The target was a YkgJ family cysteine cluster protein from Desulfurella.

Target sequence: MCKKHLDFSYSFDDSYCKICKGYCCRGDGYVFLTQSDIEDIAAYLNLEKEQFLQTYTGKFYDKVTLANIKVNGEYTCCFLDKEGLCEIYPKRPIQCRTFPFWESMKNFSLEDLNQLCPAILKK

Starting nanobody, numbered sequentially like the target: QVQLVESGGGLVQAGGSLRLSCAASRSSVLIYPMGWYRQAPGKQRELVADIKYAGTINYADSVKGRFTIARDNAKNTAYLQMNSLKPEDTAVYYCNAELVSPRFKVLWGQGTQVTVSS

Predicted structure:
Amino acid sequence: MCKKHLDFSYSFDDSYCKICKGYCCRGDGYVFLTQSDIEDIAAYLNLEKEQFLQTYTGKFYDKVTLANIKVNGEYTCCFLDKEGLCEIYPKRPIQCRTFPFWESMKNFSLEDLNQLCPAILKK
Amino acid sequence: QVQLVESGGGLVQAGGSLRLSCAASRSSVLIYPMGWYRQAPGKQRELVADIKYAGTINYADSVKGRFTIARDNAKNTAYLQMNSLKPEDTAVYYCNAELVSPRFKVLWGQGTQVTVSS
Repeated sequence: MCKKHLDFSYSFDDSYCKICKGYCCRGDGYVFLTQSDIEDIAAYLNLEKEQFLQTYTGKFYDKVTLANIKVNGEYTCCFLDKEGLCEIYPKRPIQCRTFPFWESMKNFSLEDLNQLCPAILKK
Repeated sequence: QVQLVESGGGLVQAGGSLRLSCAASRSSVLIYPMGWYRQAPGKQRELVADIKYAGTINYADSVKGRFTIARDNAKNTAYLQMNSLKPEDTAVYYCNAELVSPRFKVLWGQGTQVTVSS
């Protein structure tokens, strides 16, 4: 699906995700969860909120994050499947849903943006 | 794994100059902003200077006019030119950067000691 945003010079086409094998879900780093994210994901997985928190989350200071698992010596998001796709894509956290349309990235060149994600296209 | 490596610290007389460098261990990644913090004994770590992707630079009031931050984008390296050094500038200087990624990650260097003698 191709997404556009008026304030950005680029678009995003998630059909490229089948090719990239989940670059955005790999490596050390944090995906922060809002209360709405926690509720929506737990419901999507048919879990009680506490069960979701215990199984799929960690902490960074006072913030709730998605858990990482170690795969072949590298940390990876716990929801990245073996096909390189997100198991919770329809309900993925707002941090993941709003990427790559972040204000801090607005002035990046397309060349630099493509180092992050091949799904980022010229409009 | 990306790491930040600082260099250029040392002992210098008041009024002298030093140039700190902070290099990312890989040149193929986006690291913005990049900047410098310092911590003197018994004090909180404070921002000295940073530089953002669009080129915006911020300086602490205590160093304005004396310190200059610059960046070599091809080398993923930031430099802090420190002139007119004062004993009050004595601290461990830490490079700090954010790895540009869909996942939040902040990098800190190991620190380099700067000592300014009177």

All structures and outcomes described here were computed, with each model judged at its interface, and none was measured.

## Candidate 1

Leu30Trp+Phe104Leu altered two binder loops. In CDR1, Leu30 had rested against target Phe108, Asp112 and Leu116; in CDR3, Phe104 had touched target Phe32 and formed a backbone hydrogen bond with target Tyr30. The candidate ranked worse than the starting design. No reliable binding mode emerged, so neither mutation could be singled out.

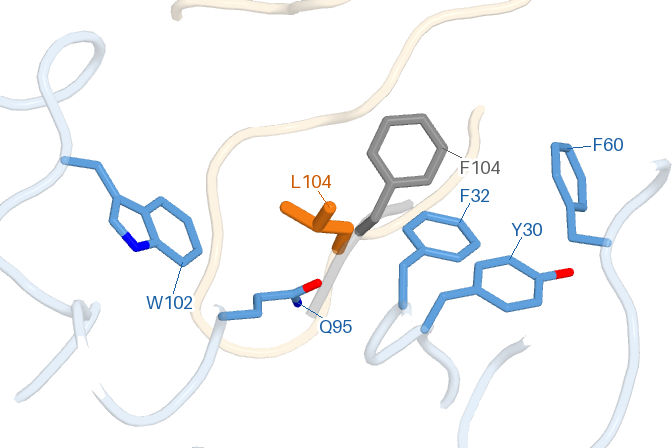
Phe104Leu is shown near target Tyr30, Phe32 and Trp102, with the old side chain gray, the new one orange and target residues blue. Throughout, dashed lines are the polar contacts of just the one model drawn; the text goes by what most predictions agree on, which may be fewer bonds.

## Candidate 2

Leu30Ile+Ser101Ala+Arg103Lys+Phe104Tyr was also applied to the starting design. In CDR3, Ser101 had grazed target Trp102 and Leu116, while Arg103 had hydrogen-bonded to target Asn68 and the backbone of Gly27 and Gly29. The combination was predicted to be deleterious. Ile30 and Tyr104 kept their predecessors' contacts, Ala101 met target Leu116, and Lys103 traded the bond to target Gly29 for one to Cys25. Binder Val100 lost target Leu116, perhaps reflecting poorer hydrophobic packing there.

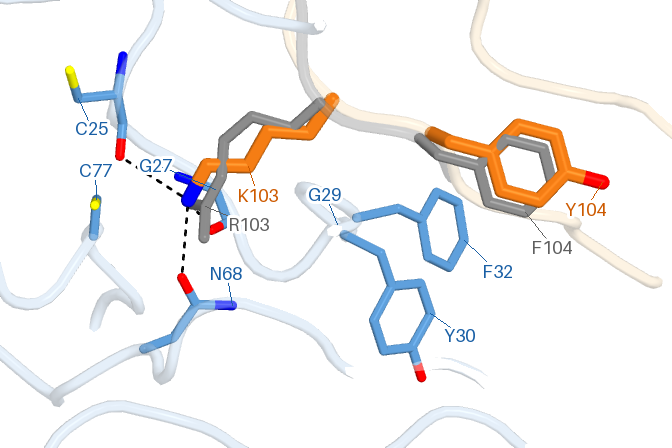
Arg103Lys+Phe104Tyr is shown with target Cys25, Gly27, Tyr30, Phe32 and Asn68.

## Candidate 3

Ser28Arg+Tyr53Glu+Phe104Leu+Lys105Ser spanned all three CDRs. Ser28 had only brushed target Gln115, and Lys105 had formed a salt bridge with target Asp28. Tyr53, in CDR2, had lain against target Asn107 and Phe108, hydrogen-bonding to Asp112 and the Ser109 backbone. The modelled interface deteriorated. Arg28 stayed peripheral, Glu53 found no stable partner and Ser105 lost the salt bridge. These losses probably outweighed Leu104's added contacts with target Gln95 and Trp102.

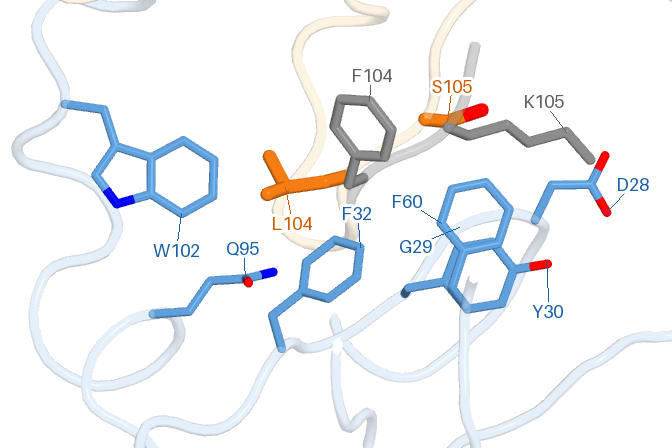
Phe104Leu+Lys105Ser is shown with target Asp28, Phe32, Gln95 and Trp102.

## Candidate 4

Tyr53Leu+Lys105Phe replaced the ring beside target Phe108 and the charge paired with target Asp28. This was a far poorer predicted binder. The complex could not be modelled confidently, although neither new side chain could have supplied the original hydrogen bonds or salt bridge.

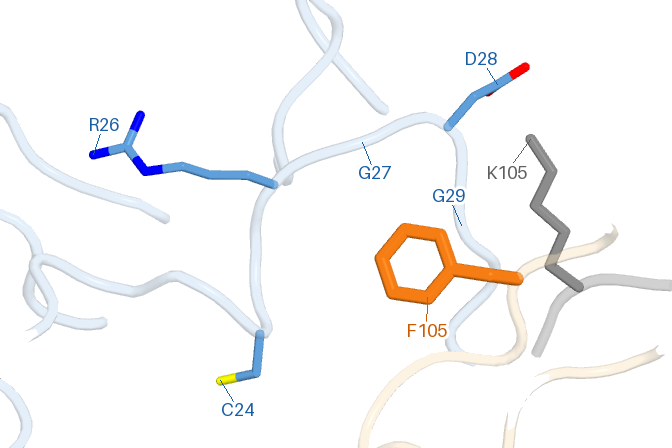
Lys105Phe is shown with target Arg26, Gly27, Asp28 and Gly29.

## Candidate 5

Lys52Thr+Phe104Tyr changed a CDR2 residue with no persistent target contact and added a hydroxyl to the ring beside target Phe32. The candidate ranked better and became the current lead. Tyr104 kept the backbone bond and now lay against target Tyr30, Phe32 and Phe60. Thr52 made no lasting contact, but binder Ala54 reached target Asn107, while Val100 lost target Leu116. Broader aromatic packing may have helped, though an indirect effect of Thr52 was also possible.

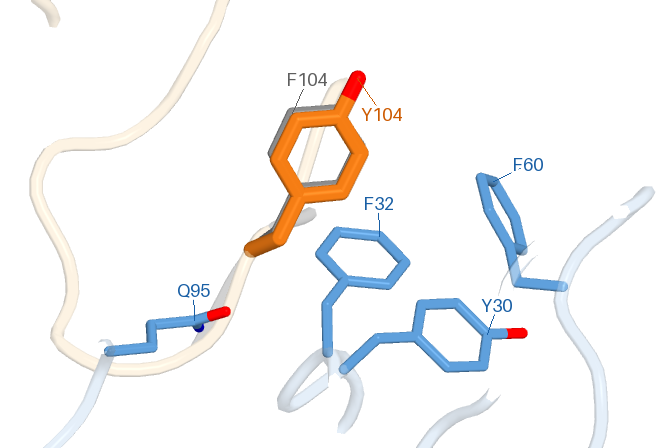
Phe104Tyr is shown with target Tyr30, Phe32 and Phe60.

## Candidate 6

Leu30Met+Tyr32Phe modified CDR1 of the current lead, where Leu30 met target Phe108, Asp112 and Leu116, and Tyr32 touched target Ser104. The pair was expected to hurt considerably. Met30 added target Leu113, Phe32 shifted to target Phe108, and binder Ala54 lost target Asn107. A loss of polarity near target Ser104 might have mattered, but the contacts did not explain so large a decline.

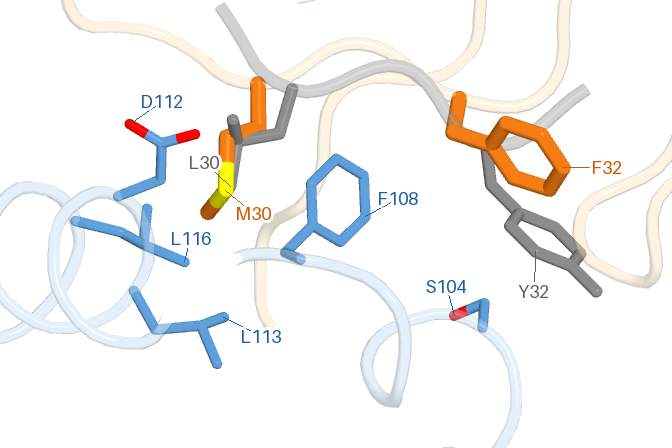
Leu30Met+Tyr32Phe is shown with target Ser104, Phe108, Leu113 and Leu116.

## Candidate 7

Tyr53His+Tyr104Ser replaced the tyrosine against target Asn107 and Phe108 and the one against target Tyr30, Phe32 and Phe60. It ranked worse than the current lead. His53 retained only target Phe108, while Ser104 kept the backbone bond but packed only against target Phe32. The smaller side chains probably covered too little of these surfaces.

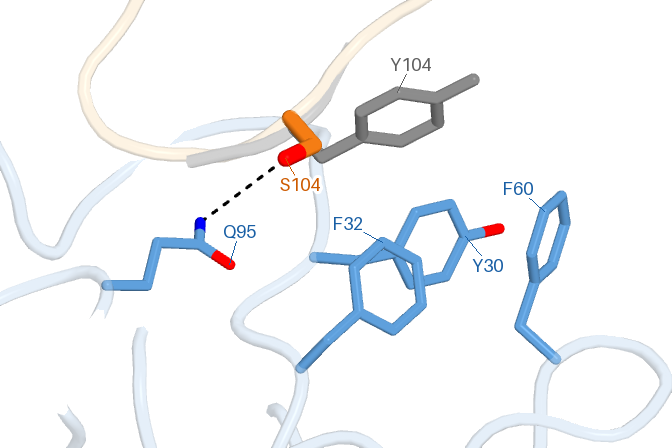
Tyr104Ser is shown with target Tyr30, Phe32 and Phe60.

## Candidate 8

Arg103Ala+Tyr104Ile changed adjacent CDR3 residues. In the current lead, Arg103 hydrogen-bonded to target Asn68 and the backbone of Cys25, Gly27 and Gly29, while Tyr104 met the target's aromatic cluster. The modelled interface deteriorated sharply. Ala103 touched only target Gly29, Ile104 exchanged packing on target Tyr30 and Phe60 for Gln95, and binder Lys105 lost its salt bridge. Despite added CDR1 contacts, losing this polar network was probably costly, since alanine has no side-chain donor for backbone carbonyls.

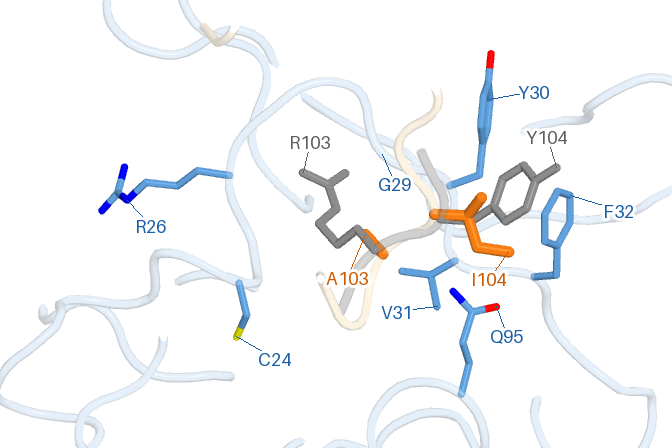
Arg103Ala+Tyr104Ile is shown with target Gly29, Tyr30, Phe32 and Gln95.

## Candidate 9

Leu30Trp+Tyr32Arg+Ser101Ile+Arg103Tyr altered both CDR1 and CDR3. Leu30 had contacted target Phe108, Asp112 and Leu116, Tyr32 had met target Ser104, Ser101 had skimmed target Phe99 and Trp102, and Arg103 had engaged the loop around target Gly27. The set was predicted to be strongly deleterious. No dependable pose was obtained; crowding and the loss of arginine's hydrogen bonds were both plausible causes.

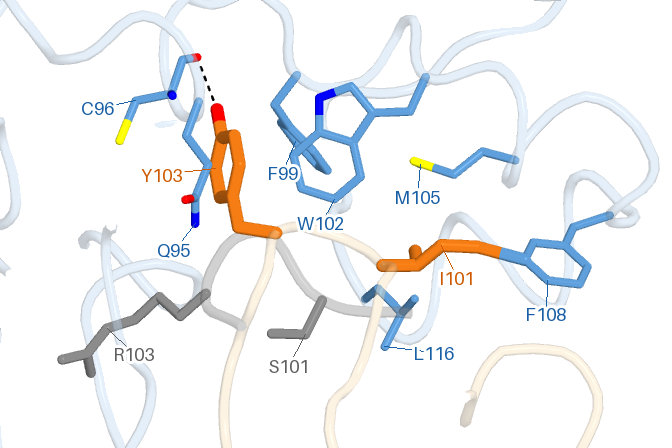
Arg103Tyr+Ser101Ile is shown with target Gln95, Phe99, Trp102 and Leu116.

## Candidate 10

Pro33Thr+Asn58Glu+Arg103Lys+Lys105Arg combined mutations at two CDR positions lacking stable contacts with a swap of basic residues. Arg103 had bonded to the loop around target Gly27, and Lys105 had paired with target Asp28. The modelled interface improved, and this candidate became the current lead.

Lys103 hydrogen-bonded to target Asn68 and the Cys25 and Gly27 backbone, giving up the Gly29 bond but adding packing against Tyr30. Arg105 preserved the salt bridge, and binder Val100 regained target Leu116. Thr33 and Glu58 formed no lasting contacts. The loops may have settled more favorably with both charges retained, but no single mutation could be credited.

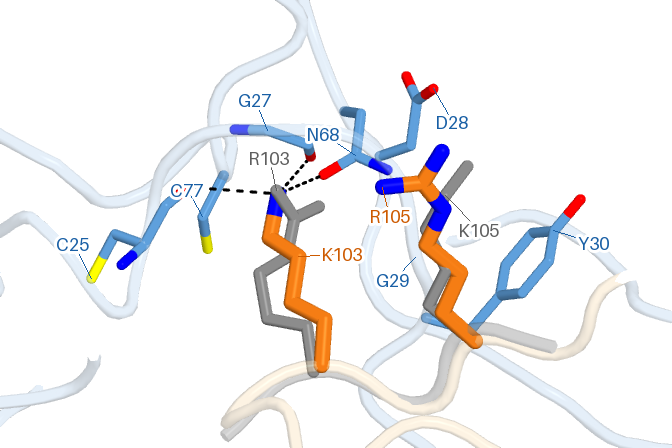
Arg103Lys+Lys105Arg is shown with target Cys25, Gly27, Asp28, Tyr30 and Asn68.

## Candidate 11

Leu30Phe+Tyr32Glu+Tyr53Phe+Tyr104Asn was applied to the new lead. The original residues had touched, respectively, target Phe108, Asp112 and Leu116; Ser104; Asn107 and Phe108; and Phe32 and Phe60. The candidate ranked far worse. Glu32 and Asn104 gained hydrogen bonds to target Ser104 and Gln95, but Phe30 kept only target Phe108, Phe53 moved to target Glu103 and Ser104, and Val100 lost target Leu116. The new polar bonds apparently did not compensate for the disrupted packing.

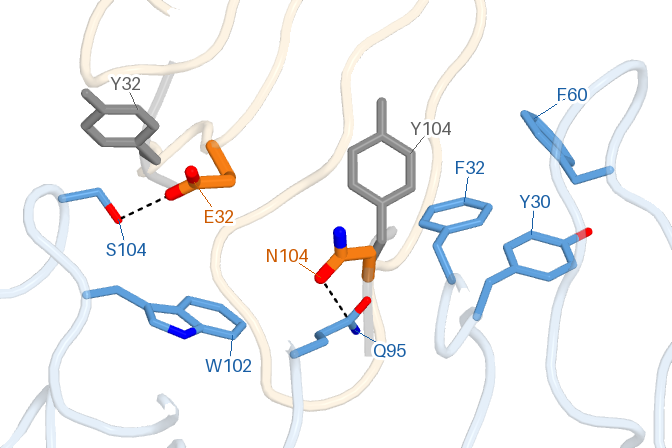
Tyr104Asn+Tyr32Glu is shown with target Phe32, Phe60, Gln95 and Ser104.

## Candidate 12

Val100Ile+Tyr104Ile changed the CDR3 valine against target Met105, Phe108 and Leu116, and the ring against target Phe32 and Phe60. The result was a poorer predicted binder. Ile100 exchanged target Leu116 for Ser104, and Ile104 exchanged target Phe60 for Gln95. Each thus replaced a hydrophobic partner with a polar one, probably a less suitable match.

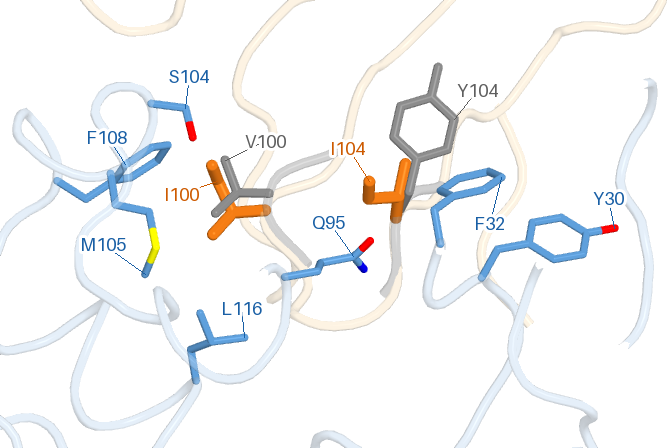
Tyr104Ile+Val100Ile is shown with target Phe32, Gln95, Ser104, Phe108 and Leu116.

## Candidate 13

Ser28Asn+Val100Pro+Pro102Leu+Arg105Val mainly affected CDR3. Pro102 had packed against target Cys24 and Phe99, its backbone bonding to target Gln95. Ser28 had grazed target Gln115, Val100 had met the patch around target Phe108, and Arg105 had paired with target Asp28. These mutations were expected to hurt. Asn28 remained marginal and Leu102 added target Cys96, but Pro100 kept only target Phe108 and Val105 could not form the salt bridge. Those losses, or repositioning the rigid proline, may have been responsible.

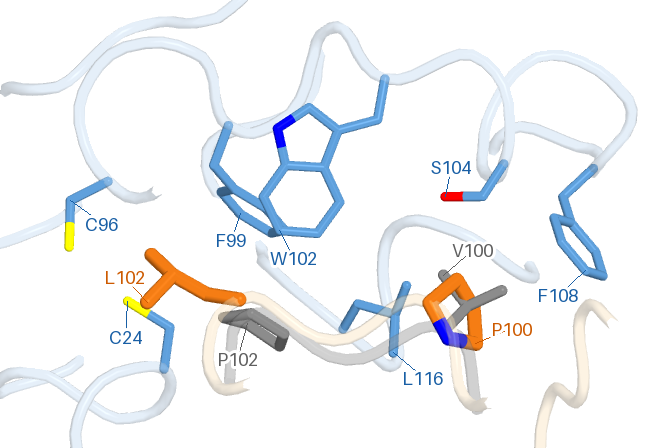
Pro102Leu+Val100Pro is shown with target Cys24, Cys96, Phe99, Phe108 and Leu116.

## Candidate 14

Tyr32Ile+Tyr104Leu made aliphatic replacements for the tyrosine against target Ser104 and the one against target Phe32 and Phe60. It ranked below the current lead. Ile32 still touched target Ser104, while Leu104 left target Phe60 for Gln95 and Trp102. The backbone bond to target Tyr30 passed to binder Lys103, suggesting a less favorable seating of CDR3.

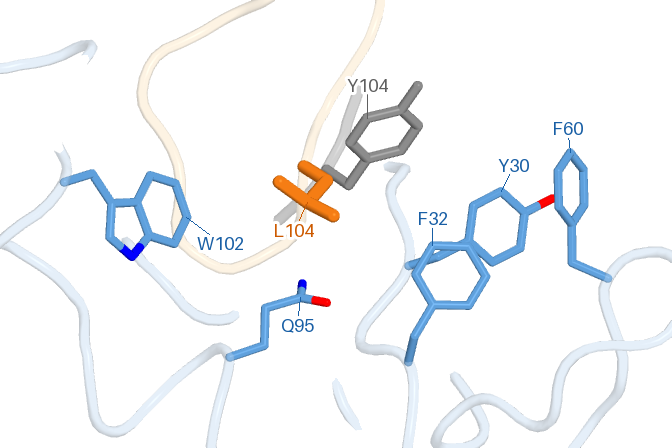
Tyr104Leu is shown with target Tyr30, Phe32, Phe60, Gln95 and Trp102.

## Candidate 15

Lys103Arg+Tyr104Phe restored the starting residues at these positions. Lys103 had bonded to target Cys25, Gly27 and Asn68, and Tyr104 had packed against target Phe32 and Phe60. The reversion was predicted to be deleterious. Arg103 added bonds to the backbone of target Arg26 and Gly29, and Phe104 touched target Tyr30, Phe32 and Phe60, so the contacts did not explain the decline. The comparison favored Lys103 and Tyr104 as a pair, without separating them.

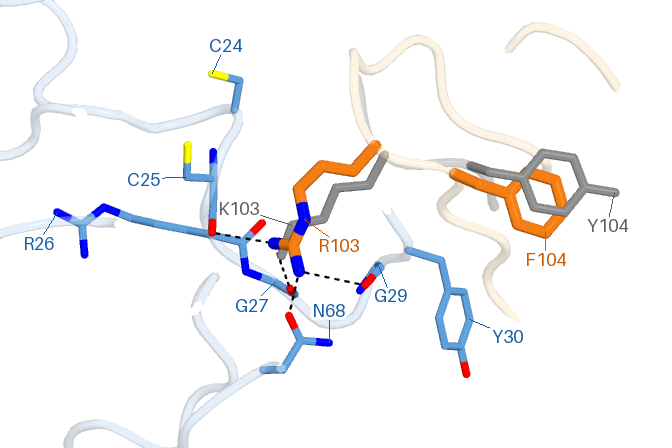
Lys103Arg+Tyr104Phe is shown with target Cys25, Arg26, Gly27, Gly29, Tyr30 and Asn68.

## Final design and target preferences

Candidate 10 was the best overall, carrying Pro33Thr+Lys52Thr+Asn58Glu+Arg103Lys+Phe104Tyr+Lys105Arg. It ranked far better than the starting design, although its predicted interface was only moderately confident.

Final sequence: QVQLVESGGGLVQAGGSLRLSCAASRSSVLIYTMGWYRQAPGKQRELVADITYAGTIEYADSVKGRFTIARDNAKNTAYLQMNSLKPEDTAVYYCNAELVSPKYRVLWGQGTQVTVSS

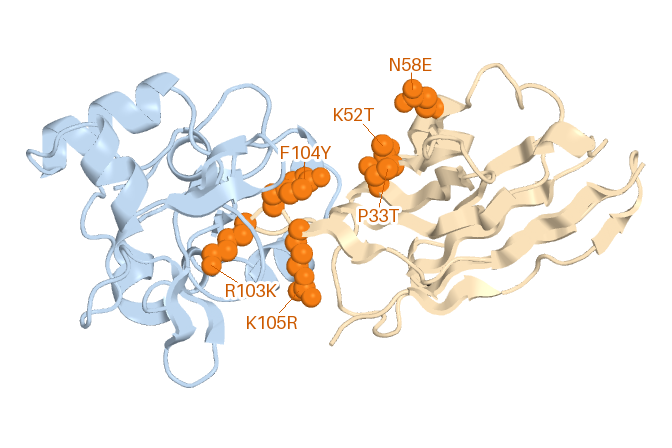
The final complex is shown with the target pale blue, the binder pale orange and side chains differing from the start as orange spheres.

Because mutations were always combined, individual preferences remained inferences. In CDR3, the predictions favored a long cationic donor at binder position 103, facing target Asn68 and the Cys25 and Gly27 backbone, and a basic residue at 105 for target Asp28. Between them, they favored an aromatic ring against target Phe32 and Phe60, with a backbone bond to target Tyr30. Lys103, Tyr104 and Arg105 filled these roles in the best design, alongside Pro102 against target Cys24 and Phe99.

Around target Phe108 and Leu116, the predictions favored retaining the moderately sized hydrophobic binder residues Leu30 and Val100, with Tyr53 against target Asn107 and Phe108 and Tyr32 against target Ser104. They disfavored combinations that removed the charge at binder position 103 or 105, put a non-aromatic residue at 104, placed a bulky ring at 30, or replaced Tyr32 or Tyr53.